# Editing a nanobody against a TfoX N-terminal domain-containing protein

The target was a bacterial TfoX N-terminal domain-containing protein.

Target sequence: MPFSASLADRVRDAVAREPGVAEKRMFGGLAFLHRGNMLVGVHGDSLIARLGAEAADIALVESGVRPFDLTGTPMKGWVIVDADAIDSDVALRDWIGLALQFVRTLPPKASKSAGAPRKSSRPG

Starting nanobody, numbered sequentially along the chain: QLQLVESGGGLVQAGGSMRLSCAASRNIYFDVLGWHRQAPGKQRELVAKIIGFLKKYADSVKGRFTISRDNTKNTVYLQMNSLKVEDTAVYYCAAKPFSSGQRYWGQGTQVTVSS

Predicted starting complex, target first:
């Protein structure tokens, strides 16, 4: 399952000055993590964005935006933004900016700790 | 504490236009801002909301009302066009800070649309 290398490059450029962003290959796509929390991802030609529940609810009324349901069940606080809605770098940076604002409020994940109990937290 | 002050309400004839303003006491770009309204004897209802560049409208006002913001003035606006008598209500500005679950309300401004 390929992901767009050109979209990945555009996202990489957009977050180049944001400290704490790392890339990780994940099921069929490329994830960009901010301090261990998924920020955005590239899947095919689409952008996955973690916006939190309120912003995602508003975003879903936009053309080219749909629920993130690649796991079979829609995840609250997450959207998929289709290629047509991010064809300009201005639009792409706006989506990434909204995701950054939400993800910056999350505690960092150093989630390589084996066996540690996790506090209950929900994707926003 | 976030403070919200509405202005711009009043009396207007049906078919007319009016702009409401809501000044916030701090920067609000990433907060969820909105306008709600309450007509006599009815429950308060959402009119429009905005976060960043994203906007959402109630079906009853879509195409007639526009929410917008001036970030340099920490102010959110509601432009109301093609007003109808049924738009008569007290209009409230609301904000939900991004880092808090608590919603804050302004005092409200009366909008009266006469035929």

Nothing was measured in a lab: every structure and outcome here was a computer prediction.

## 1. F30S+K56R

In the binder, F30 of CDR1 rested on target L98 and Q101, while K56 of CDR2 formed a salt bridge with target D57 and touched I58 and V61. The variant ranked about the same, so the starting design remained the baseline. S30 only grazed Q101, R56 made no steady contact, and binder K49 lost its bridge to D57. These losses did not explain the unchanged ranking.

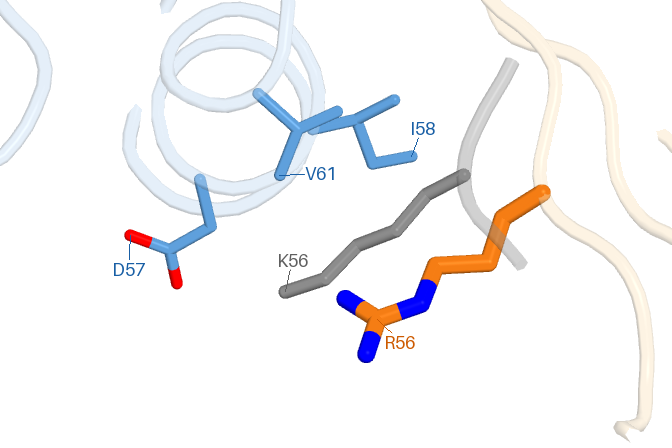
K56R beside target D57, I58 and V61, with the old side chain gray, the new one orange and target residues blue. Only one of the repeated predictions is pictured each time, with dashes for its possible hydrogen bonds; the text counts only contacts that most of the models share.

## 2. K49I

Binder K49, in CDR2, formed salt bridges with target E54 and D57 and lay against I58. With isoleucine, predicted binding was weaker, and the edit was dropped. I49 still touched I58, but both bridges vanished, as did binder K56's bridge to D57. This acidic patch probably needed a positive partner.

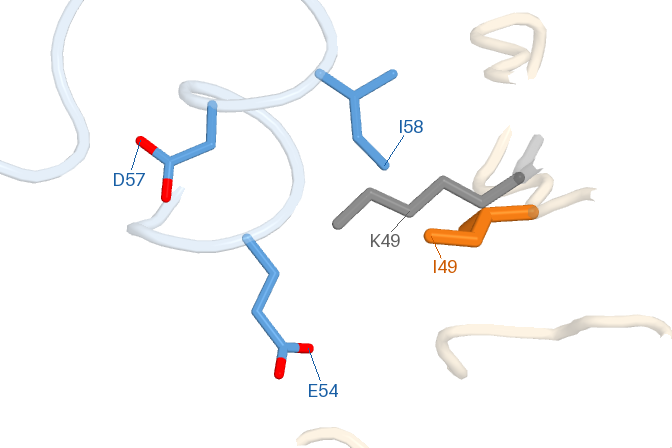
K49I with target E54, D57 and I58.

## 3. F98I

The binder's F98, in CDR3, leaned on target Q101 and F102. Isoleucine was predicted to boost binding and entered the baseline. I98 kept only the F102 contact, so the gain may have come from a compact side chain fitting more comfortably than a ring.

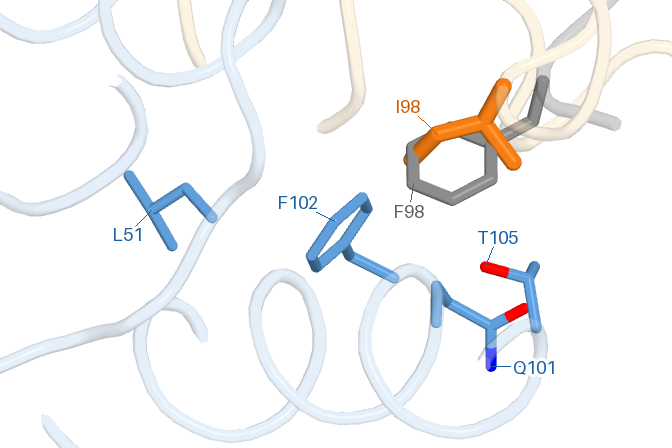
F98I with target L51, Q101, F102 and T105.

## 4. S99A

Next along CDR3, binder S99 touched target T105. Alanine left the ranking essentially unchanged and was not adopted. A99 made the same contact, suggesting that the serine hydroxyl contributed little.

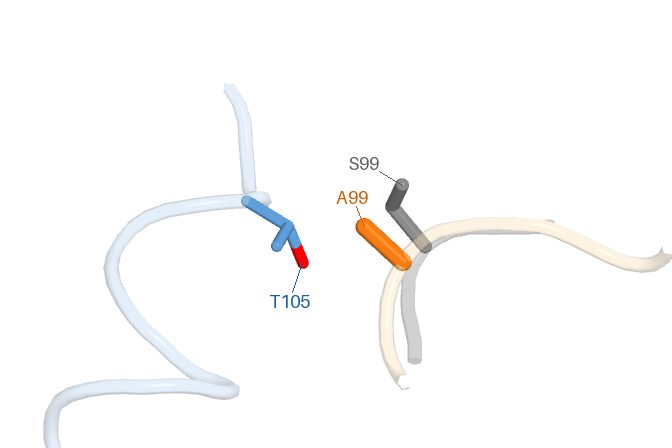
S99A beside target T105.

## 5. L54I

Binder L54, in CDR2, nestled among target I58, A59, E62, W95 and L98. The modelled interaction got weaker with isoleucine, so leucine stayed. I54 reached the same residues, leaving the drop unexplained by contacts alone. Branching closer to the backbone may have suited this largely hydrophobic surface less well.

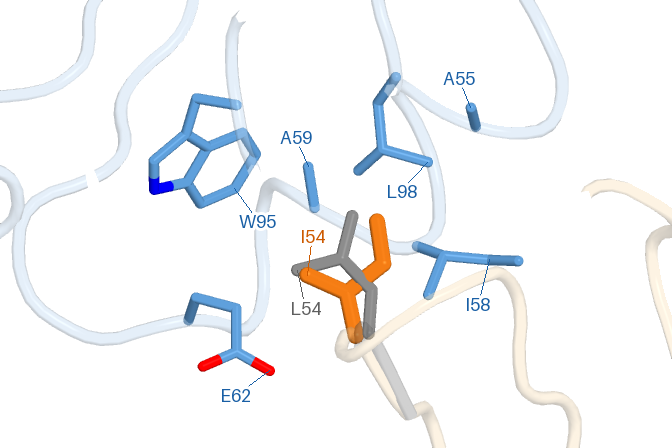
L54I among target A55, I58, A59, E62, W95 and L98.

## 6. F30S+K56D

In the baseline, binder F30 touched target Q101, and binder K56 paired with target D57 while lying along I58 and V61. The variant ranked worse and was discarded. S30 and D56 merely brushed Q101 and I58, respectively. Binder K49 lost its D57 bridge, although binder Y29 gained a backbone hydrogen bond to Q101. Since F30S had been tolerated alongside K56R, repulsion between D56 and target D57 was a plausible cause, though neither edit was tested alone.

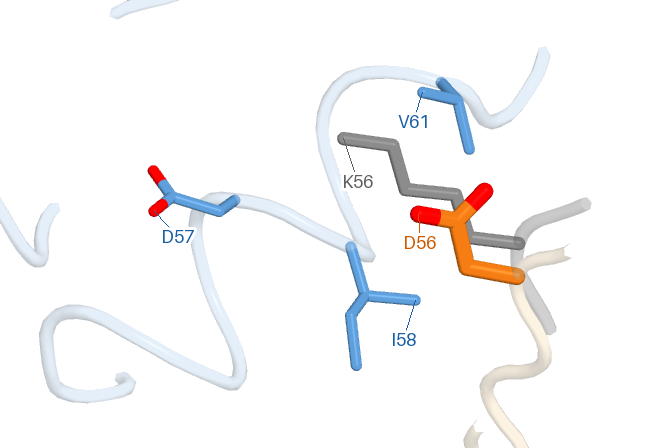
K56D with target D57, I58 and V61.

## 7. K49H+F53V

Both edits fell in CDR2, where K49 bridged to target D57 and touched I58, and F53 covered target D94, W95 and L98. Predicted binding was far weaker, and the baseline stood. The variant could not be placed on the target with confidence. Histidine is mostly uncharged at neutral pH and valine is much smaller than phenylalanine, so either edit or both could have been responsible.

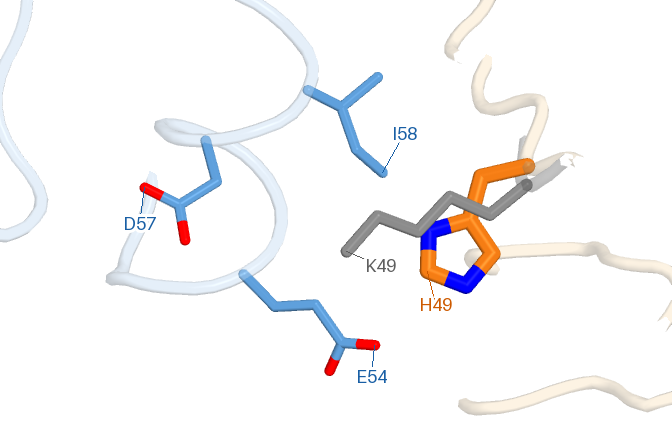
K49H with target E54, D57 and I58.

## 8. Y29A

Binder Y29, in CDR1, had no consistent contact with the target. The alanine variant ranked better and became the baseline. A29 only skimmed target Q101, too little to explain the gain. Removing a bulky ring perhaps let the loop settle more favorably.

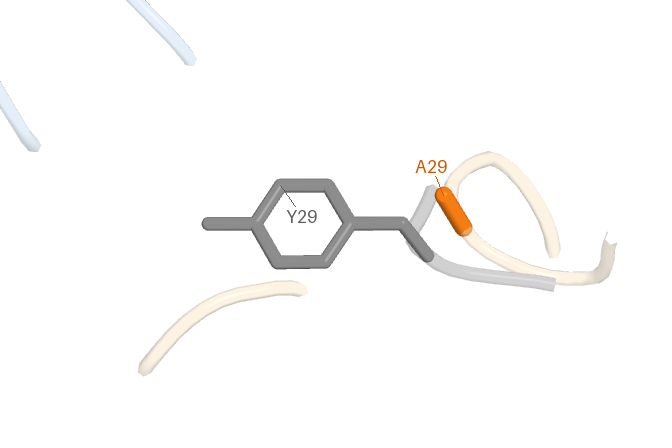
Y29A, with no target residue near enough to draw.

## 9. I98L

Binder I98 now sat against target Q101 and F102. Leucine was predicted to diminish binding and was not kept. It touched only Q101, and neighboring binder S99 lost contact with target T105. The different branching may have shifted this stretch of CDR3.

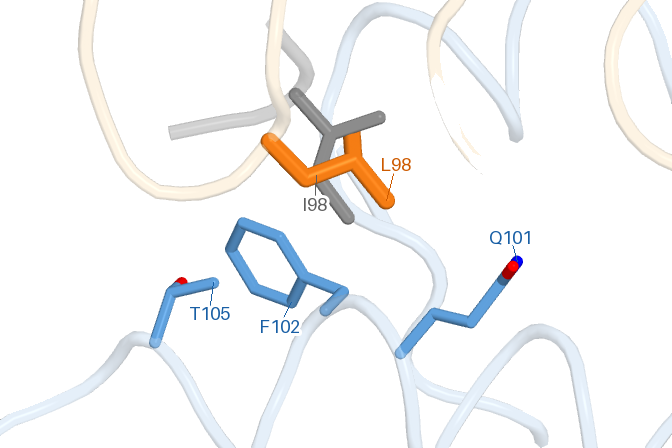
I98L with target Q101, F102 and T105.

## 10. L54W

The binder's L54 contacted target A59, E62, W95 and L98. Tryptophan ranked far worse and was rejected. No reliable binding arrangement emerged, probably because the large double ring did not fit a site sensitive even to isoleucine.

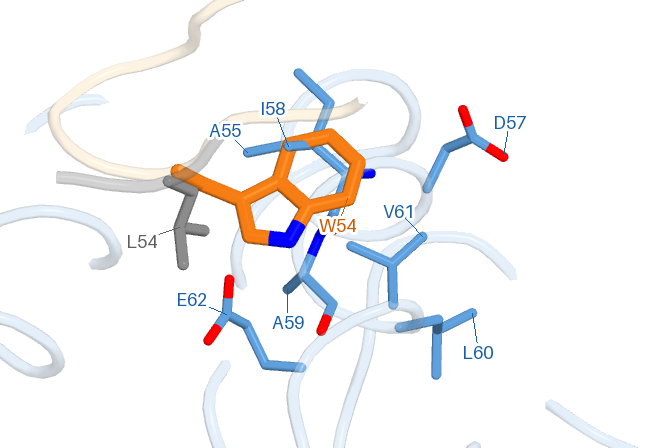
L54W laid onto the baseline's pose, with target A55, D57, I58, A59, L60, V61 and E62.

## 11. I98F

This edit restored the original phenylalanine in place of binder I98, which touched target Q101 and F102. The modelled interaction got much weaker, so isoleucine remained. F98 kept both contacts and added target A55, so the number of neighbors did not explain the result. As in variant 3, the ring seemed a poorer fit.

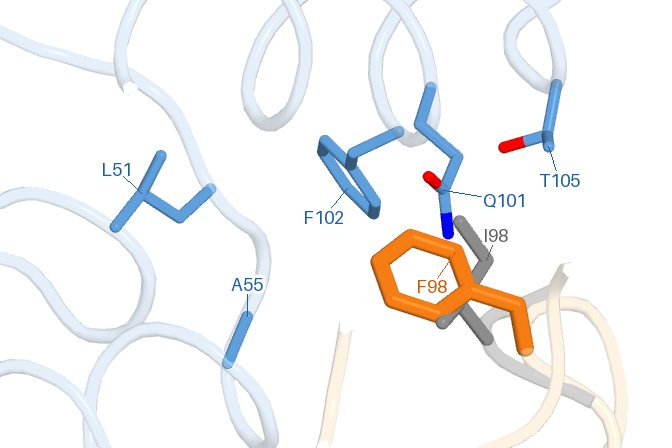
I98F with target L51, A55, Q101, F102 and T105.

## 12. I98Y

Tyrosine was next to replace binder I98 beside target Q101 and F102. Predicted binding was weaker, leaving the baseline unchanged. Y98 retained only the Q101 contact. With leucine and both aromatics trailing isoleucine, the position appeared to depend on shape as well as hydrophobicity.

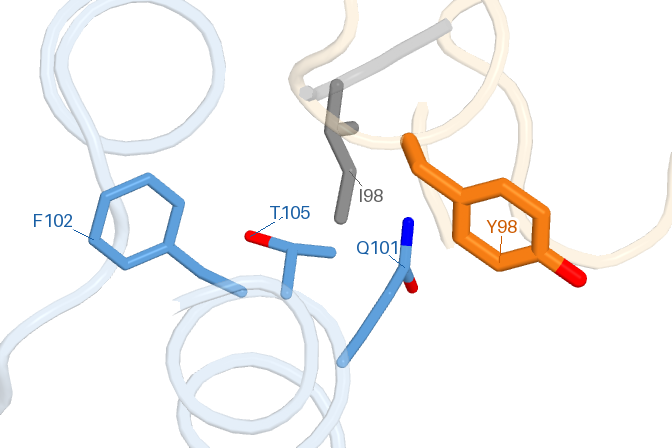
I98Y with target Q101, F102 and T105.

## 13. I51E

Binder I51, in CDR2, was tucked against target A55, I58 and L98. Glutamate was predicted to diminish binding sharply and was discarded. The binder's placement became uncertain. Burying a negative charge among nonpolar side chains, close to the target's acidic E54, was probably costly.

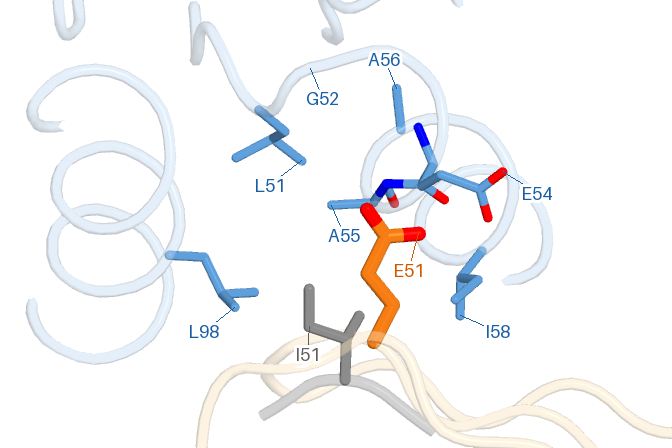
I51E laid onto the baseline's pose, with target L51, G52, E54, A55, A56, I58 and L98.

## 14. F30T+S99A

Binder F30 in CDR1 touched target Q101, and binder S99 in CDR3 touched target T105. The modelled interaction got stronger, and both edits joined the baseline. T30 and A99 kept the same partners, so the contacts offered no explanation. S99A alone had been neutral on an earlier baseline, which pointed toward F30T or the combination.

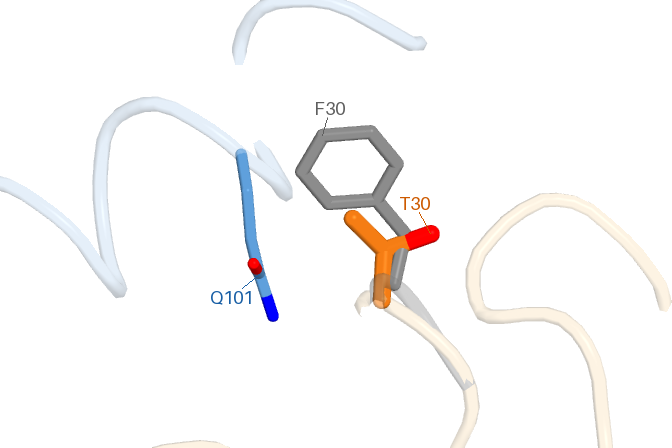
F30T beside target Q101.

## 15. G52N+K96Y

The binder's G52, in CDR2, scarcely reached target L98, while its K96, in CDR3, lay against target E54 in a salt bridge. Predicted binding was about the same, and neither edit was kept. N52 rested on target L98 and hydrogen-bonded to Q101, and binder I51 picked up a contact with L98, but Y96 found no steady partner. Gains in CDR2 may have offset the lost bridge.

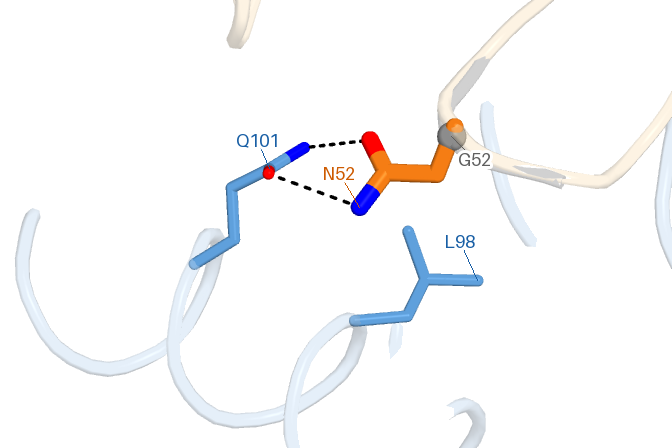
G52N with target L98 and Q101.

## 16. V32L

Binder V32, in CDR1, sat against target E54. Leucine made no appreciable difference to the ranking, so valine stayed. L32 still touched E54, while binder R103 lost its salt bridge to that residue. The extra bulk apparently brought no net benefit.

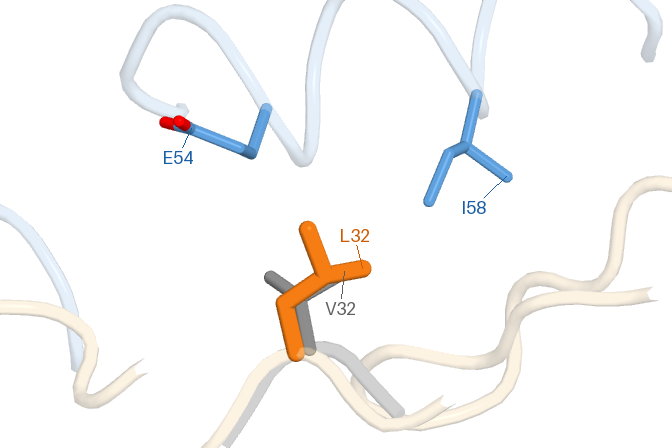
V32L with target E54 and I58.

## The final design and what the predictions favored

The best design was variant 14, carrying Y29A+F30T+F98I+S99A. It ranked far better than the start, and its interface was predicted with confidence.

Final sequence: QLQLVESGGGLVQAGGSMRLSCAASRNIATDVLGWHRQAPGKQRELVAKIIGFLKKYADSVKGRFTISRDNTKNTVYLQMNSLKVEDTAVYYCAAKPIASGQRYWGQGTQVTVSS

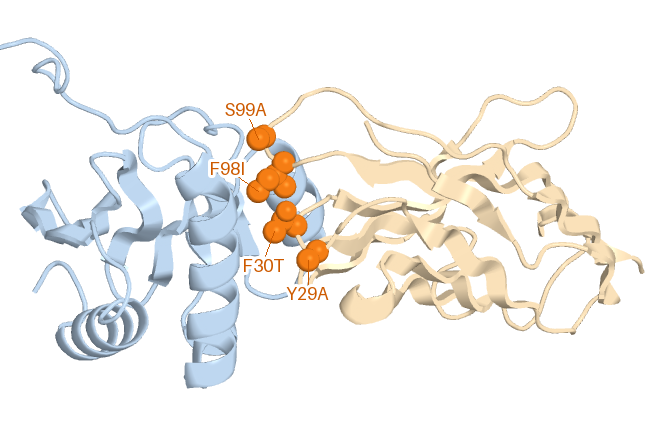
The final complex, with the target pale blue, the binder pale orange and side chains that differ from the start as orange spheres.

The predictions favored a hydrophobic CDR2 core, with binder I51, F53 and L54 together covering target A55, I58, A59, W95 and L98. Beside it, they favored positive charges: binder K49, K96 and R103 paired with target E54, and binder K49 and K56 with target D57. The evidence was clearest for K49, whereas the K56 and K96 bridges could each be lost in a double edit without a net penalty.

Along target Q101 to T105, compact side chains did best: isoleucine at binder position 98, alanine at 29, and threonine at 30 together with alanine at 99.

The binder changes to avoid were a negative charge at 51, loss of the positive charge at 49, isoleucine or tryptophan at 54, and leucine or an aromatic ring at 98. Aspartate at 56 and valine at 53 were also suspect, though each was tested only alongside another edit.